# A minibinder for a Desulfobulbales HEAT repeat protein

The starting design is a 66-residue minibinder that lays two helices against a HEAT repeat domain-containing protein from Desulfobulbales. All structures and binding outcomes here are computed, not measured.

Target sequence: MRFMQRLLYTPSDDIRWHVAWVIGSVAARVSTREPGQVSELLHRLFESTLDSAAAPWGMIETMGYVIAKRPDIFGAFARHLLNLLGEPSTEMQIIWGLGEIAKTRPDLIRATPFYNLFHFLQHPLPLMRGLVARLMGNLQATEVTTQLMSLFDDNESIRICEEGQMVDTTVADEAKKALAAIRQGEKNE

Starting design: SSSSSSSSSLRRLVLEELAEVLAETLRKSSKNSAESREERMRELFEQLRENDPDLVEFILDLFGRQ

A model of the two together, with the target as the first chain:
């Protein structure tokens, strides 16, 4: 069976995320010598997302990785990633990607209307609550301290991709890590 | 003559960087020596090219479209 058929007919989160990590890592490395080619790739991926509600092969996760790995070149795309929100089928990948960018360049996300994401801490899907908690911690978003504490008893199991590997965690654990990061940022100020 | 050389050099660059990404993945999953890991990376990469050429072509197509 062809690789693309495996992605389309047997969708596995592990395969989709690993492919995104590989492609994103390759693109980030290529951009050192060919930044224009990678910029054109990003534009095509953004256009494809706008033209389709589906992201079957990890397209959005790839966009997130490229921006997060080379924000010196592609940081301006961070706002464009946030502007893709609105389609339920792609929202979690977008929130995850914003979280990756915020790991090293929270300023790029803070320059957007990121406060529009606070309500996702109450999202019905546990993965979304966990991903937004992760993002808020990476942003050191003191505005959501109370909402994060309300998640401390939310023991729903979730899987979040870190470094191309799916990691088992809980909404509560993500909320606790996020609050710890916020508290640490407050002490350092 | 020179109009197609940039496409050919991009293809080579993408393949080189793909090999490096795969090698990095093997190093993280293995505690073998650097020489042993590099040999395993070449083998894995050649196995992927022989057994899953659609992935390699998919990656090349992503970068080749203008």

Target residues are always identified as such; all others belong to the binder. On helix 1, Leu13, Leu18 and Val21 cover a stretch including target Trp21, Val26 and Val30, while Glu17 forms a salt bridge with target Arg29. On helix 2, Phe58, Ile59, Leu62 and Phe63 meet a hydrophobic patch including target Ile23, Leu41 and Trp57. This is the first working design, the best so far, on which mutations are made and against which they are judged.

## Design 1

Is the L10Y/Q66L variant predicted to lose affinity for the target?

Prediction: No, affinity is about the same. Tyr10 touches target Glu34 and Gln37 just as leucine does, so the ring finds no new partner. At the tail, Leu66 gives up a hydrogen bond to target Gln37 with no evident net cost. Neither mutation is kept.

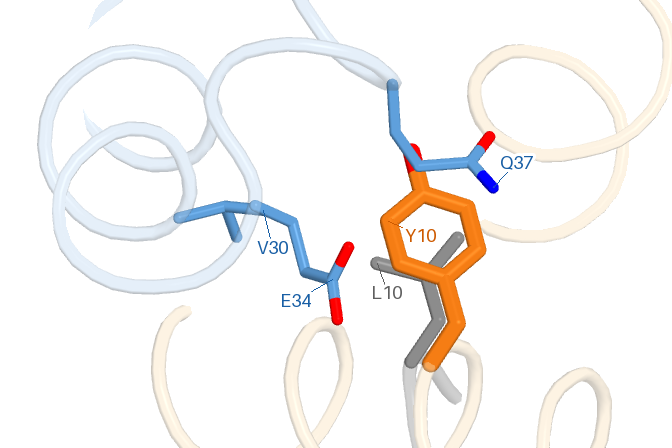
L10Y near target Val30, Glu34 and Gln37, with the old side chain gray, the new one orange and target residues blue. Here and below, any dashes link polar atoms that lie close in one sampled model; the text follows the consensus of the predictions, so the two can differ.

## Design 2

Are F58Y and F63E expected to reduce the binder's affinity?

Prediction: Yes, greatly, and no reliable binding arrangement emerges. In the working design, Phe58 rests against target Ile23 and Trp57, and Phe63 against target Val26, Ala27, Val30 and Leu41. A charge in such hydrophobic surroundings is probably costly, though the added hydroxyl at 58 may also contribute. Both are discarded.

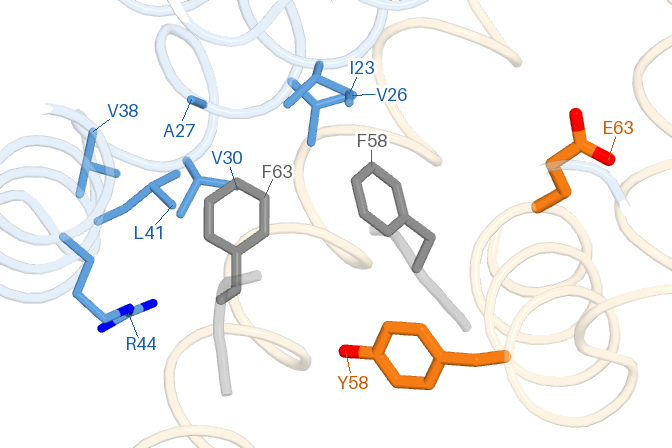
F63E and F58Y, overlaid on the earlier pose, with target residues including Ile23, Val26, Val30 and Leu41.

## Design 3

Do D54E and L62H make the modelled association less stable?

Prediction: Yes, it becomes less stable. Glu54 reaches target Trp57, where aspartate has no steady partner. His62 hydrogen-bonds to target Gln37, Leu41 and Arg44, but abandons leucine's contacts with target Ile23 and Trp57, and the binder shifts. The polar bonds may be poor compensation for that hydrophobic packing. Neither is kept.

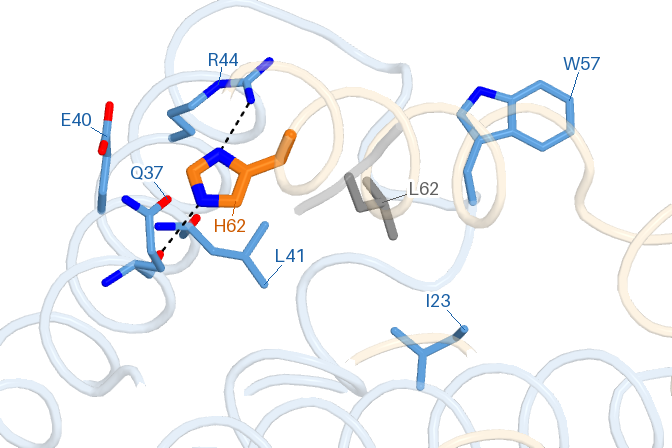
L62H among target Ile23, Gln37, Glu40, Leu41, Arg44 and Trp57.

## Design 4

With T25Q and D52I, would the binder's predicted grip loosen?

Prediction: No, it would tighten greatly. Thr25 only grazes target Trp21, whereas the longer glutamine lies against it and hydrogen-bonds to target His18. The binder resettles, bringing Met41 to target Gln165 and Leu44 to target Asp14 and Ile15. Position 52 has no steady target contact before or after, so any effect there is probably indirect, and the credit cannot be divided. This becomes the working design.

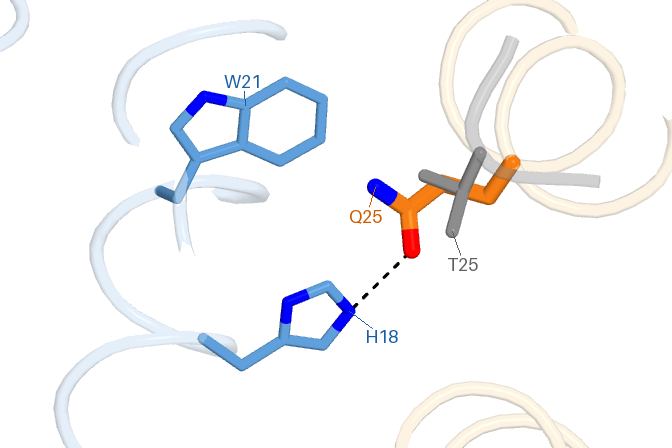
T25Q beside target His18 and Trp21.

## Design 5

Does the L62I/Q66N variant lose predicted affinity?

Prediction: No, affinity is essentially preserved. Ile62 retains leucine's contacts with target Ile23 and Trp57 and its backbone hydrogen bond to target Arg44, and also touches target Leu41. Either aliphatic side chain seems to suit this patch. Residue 66 only brushes target Arg44 in both forms. The working design stands.

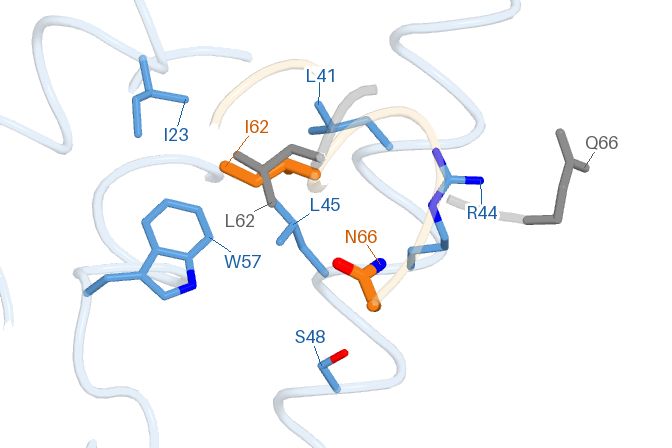
L62I and Q66N with target residues including Ile23, Leu41, Arg44 and Trp57.

## Design 6

Do Q25K and L55V reduce the computed affinity?

Prediction: No, they raise it. Lys25 stays against target Trp21 but trades the hydrogen bond to target His18 for one to the backbone of target Glu163. Lysine plausibly fits because its carbon chain can cover a ring while its amine reaches a carbonyl. Val55 keeps leucine's contact with target Phe3 and adds target Met4, and nearby Phe45 gains target His18. Either mutation could be responsible, and both enter the working design.

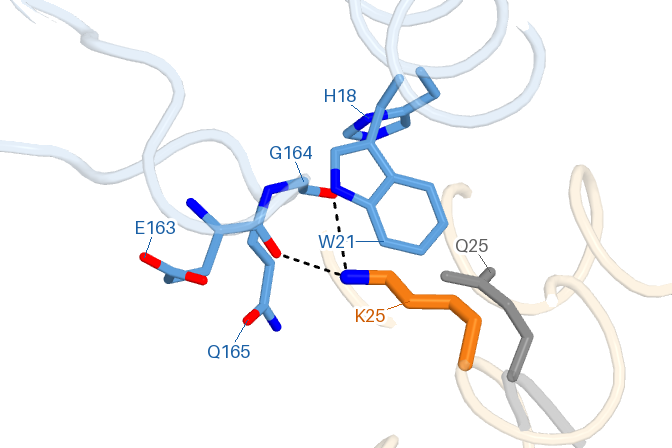
Q25K with target His18, Trp21, Glu163, Gly164 and Gln165.

## Design 7

Are V14T and M41Q predicted to destabilize the association?

Prediction: Yes, severely, leaving no dependable model of the complex. Val14 sits at the fringe of target Val26 and Val30, and Met41 lies against target His18 and Gln165. Both replacements are similar in size but more polar, so they may weaken packing at the interface or within the binder. Both are dropped.

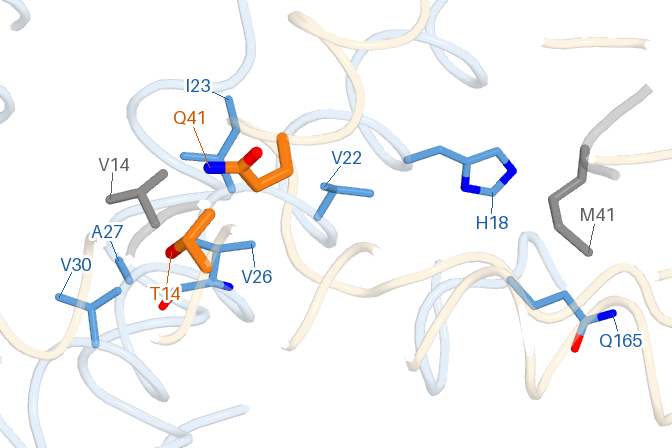
M41Q and V14T, overlaid on the earlier pose, with target residues including His18, Val26, Val30 and Gln165.

## Design 8

If F63I and R65G were introduced, would the modelled grip slacken?

Prediction: No, it would stay about the same. Phe63 contacts target Gln37, Val38 and Leu41, with a backbone hydrogen bond to target Arg44; isoleucine retains only target Gln37. Arg65 has no steady contact to lose, and glycine scarcely meets target Arg44. The ring at 63 appears dispensable here, at least with a hydrophobic replacement. Neither mutation is adopted.

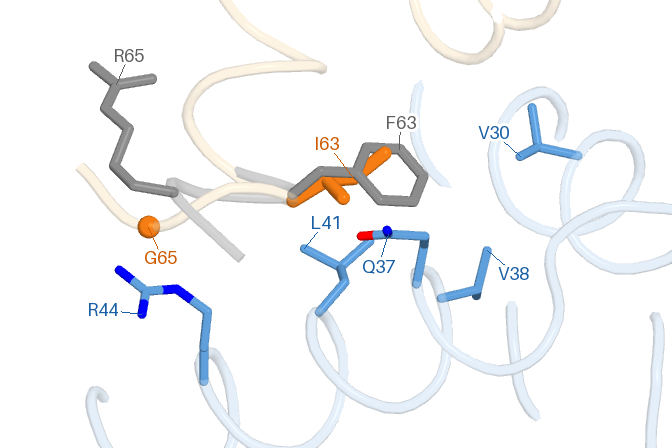
F63I and R65G near target Val30, Gln37, Val38, Leu41 and Arg44.

## Design 9

Is the E20L/F58L variant expected to lose affinity?

Prediction: Yes, a great deal. Leu20 leans on target Arg29, which glutamate hardly reaches. Phe58 now spans target Met4, Leu8, Ile23 and Trp57, but leucine reaches only the first two, and Asp54 loses its hold on target Phe3. The smaller side chain at 58 is the likelier cause, since it no longer bridges the patch. Both are set aside.

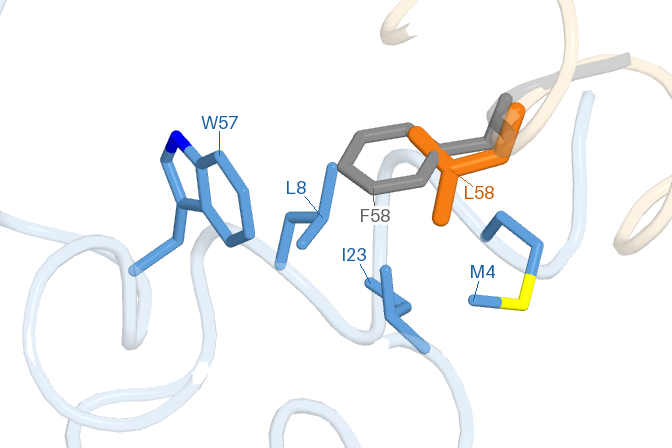
F58L with target Met4, Leu8, Ile23 and Trp57.

## Design 10

Do E17Y and N51F lower the binder's predicted affinity?

Prediction: Yes, sharply, and the binder cannot be placed with confidence. Glu17 touches target Val30 and pairs with target Arg29, a salt bridge tyrosine cannot make. Asn51 adjoins target Phe3, where a second ring might not fit. Either could explain the loss, and neither is kept.

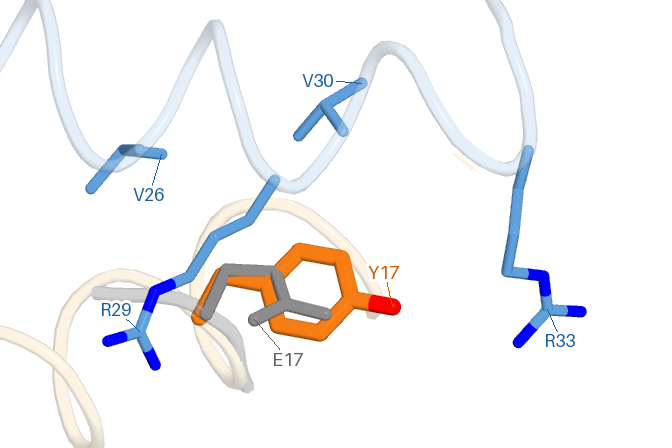
E17Y with target Val26, Arg29, Val30 and Arg33.

## Design 11

Do L44S and F63E make the computed association less stable?

Prediction: Yes, much less stable. Ser44 hydrogen-bonds to target His18 but loses leucine's contact with target Leu7. Glu63 holds none of phenylalanine's contacts, and as the binder shifts, Phe45 leaves target Trp21 and Val22. Both designs containing F63E fare badly, suggesting that the charge is unwelcome, although neither tests it alone. The working design is unchanged.

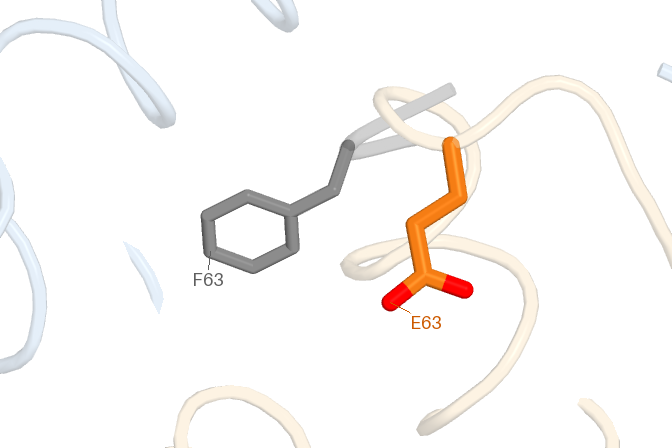
F63E, with the old binder overlaid on the new pose and no target residue close enough to draw.

## Design 12

Would R37N and R40K loosen the predicted grip?

Prediction: No, it would hold about level. Arg37 forms a salt bridge with target Asp168 but lies near the like-charged target Arg159. Asparagine instead hydrogen-bonds to target Asp168 and the backbone of target Met166, perhaps an even trade. Lys40 loses only a glancing contact with target Asp14. Neither is carried forward.

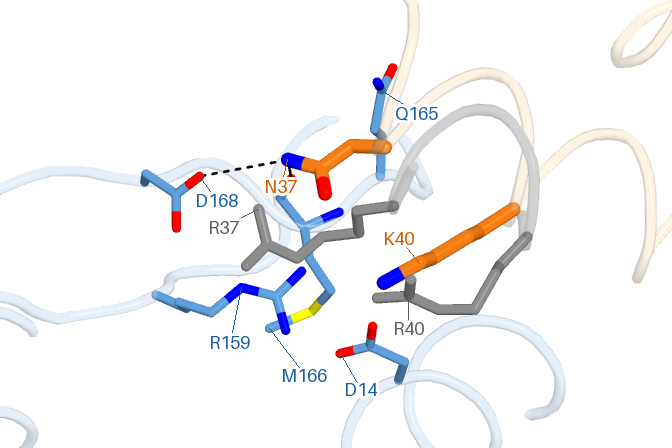
R37N and R40K with target Asp14, Arg159, Gln165, Met166 and Asp168.

## Design 13

Does the L10V/R37I variant lose affinity in the model?

Prediction: Yes, the loss is large. Val10 meets target Glu34 and Gln37 more fully than leucine now does. Ile37, however, cannot bond to target Asp168 and only skims target Gln165, while Phe45 loses target His18 and Trp21. Since asparagine is tolerated at 37, the missing polar link is a plausible cause. Both are discarded.

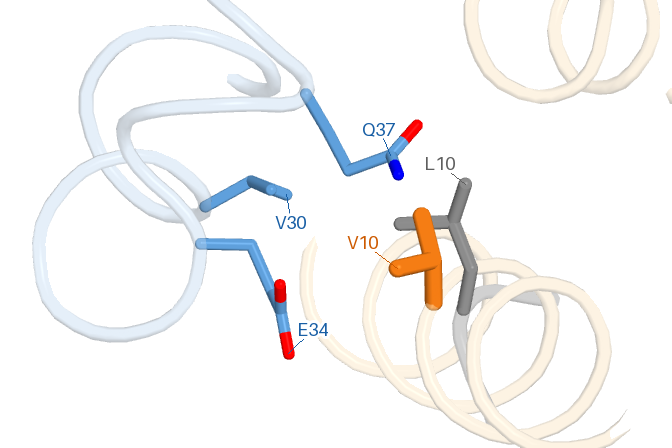
L10V near target Val30, Glu34 and Gln37.

## Design 14

Are L10Q and D54S predicted to reduce affinity?

Prediction: Yes, heavily, with no trustworthy placement on the target. Asp54 touches target Phe3 and hydrogen-bonds to its backbone, which the shorter, uncharged serine may fail to do. Leu10 has only marginal target contacts, though glutamine there could disturb the binder itself. Neither is retained.

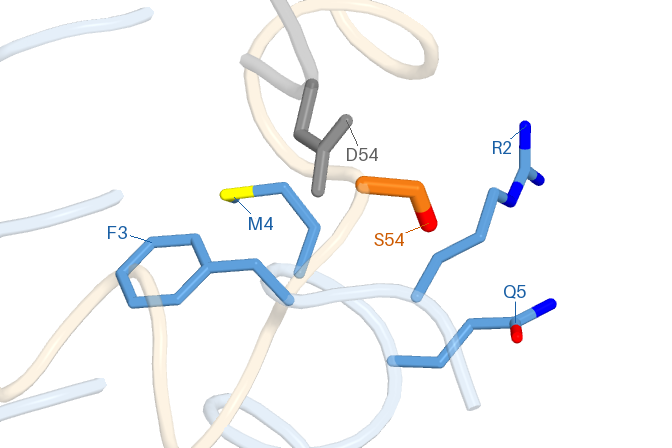
D54S, overlaid on the earlier pose, with target Arg2, Phe3, Met4 and Gln5.

## Design 15

Are E20I and D54E expected to make the association less stable?

Prediction: No, stability is about the same. Glu54 preserves the hydrogen bond to the backbone of target Phe3 and adds others to target Met1 and Arg2, so either acid seems to serve. Ile20 rests on target Arg29 much as Leu20 does in Design 9, which strengthens the suspicion against F58L there. The working design stands.

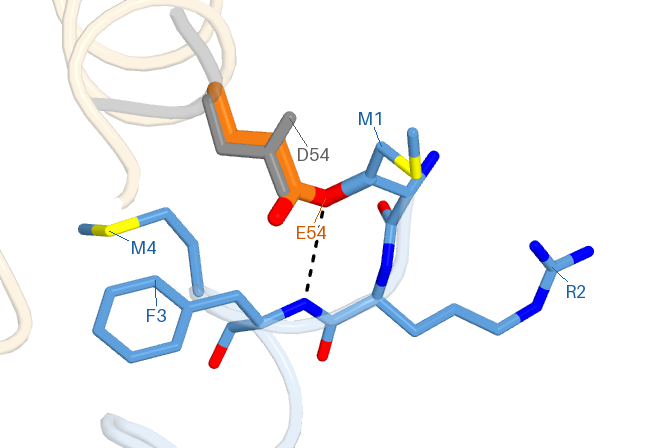
D54E with target Met1, Arg2, Phe3 and Met4.

## Design 16

If the L13Y/L22M variant were made, would its computed grip weaken?

Prediction: Yes, it would loosen. Tyr13 keeps leucine's contacts with target Val30 and Arg33 and adds hydrogen bonds to the target backbone. But Met22 nearly loses leucine's contact with target Val22, and Phe45 separates from target His18, Trp21 and Val22. That lost packing may outweigh the new bonds. Neither mutation is kept.

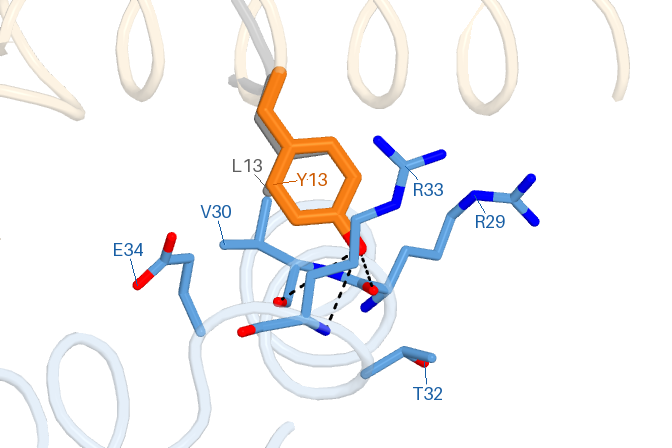
L13Y with target Arg29, Val30, Thr32, Arg33 and Glu34.

## What this target wants

The best overall is Design 6, carrying T25K, D52I and L55V. It is predicted to bind far better than the start, with a confidently modelled interface.

Final design: SSSSSSSSSLRRLVLEELAEVLAEKLRKSSKNSAESREERMRELFEQLRENIPDVVEFILDLFGRQ

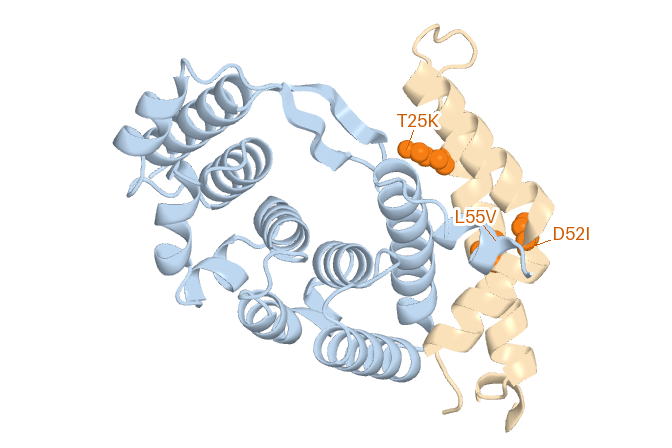
The final complex, with the target pale blue, the binder pale orange and side chains changed from the start as orange spheres.

Because the mutations come in pairs, preferences at single positions are inferences. The predictions favor a hydrophobic center: Phe58 bridging target Met4, Leu8, Ile23 and Trp57, leucine or isoleucine at 62, and phenylalanine or isoleucine at 63. They also favor keeping Leu22, Met41, Leu44 and Phe45 against the surface around target His18 and Val22, and Val55 against target Phe3 and Met4.

Around that center, they favor a long, polar-tipped side chain at 25 across target Trp21, glutamate at 17 for target Arg29, arginine or asparagine at 37 for target Asp168, and an acid at 54 for the backbone of target Phe3. Positions 20, 40, 65 and 66 appear more forgiving.

The predictions argue against shrinking Phe58, putting polar or charged groups at 62 or 63, and removing the polar links at 17, 37 and 54. Above all, they disfavor gaining hydrogen bonds at the expense of hydrophobic packing.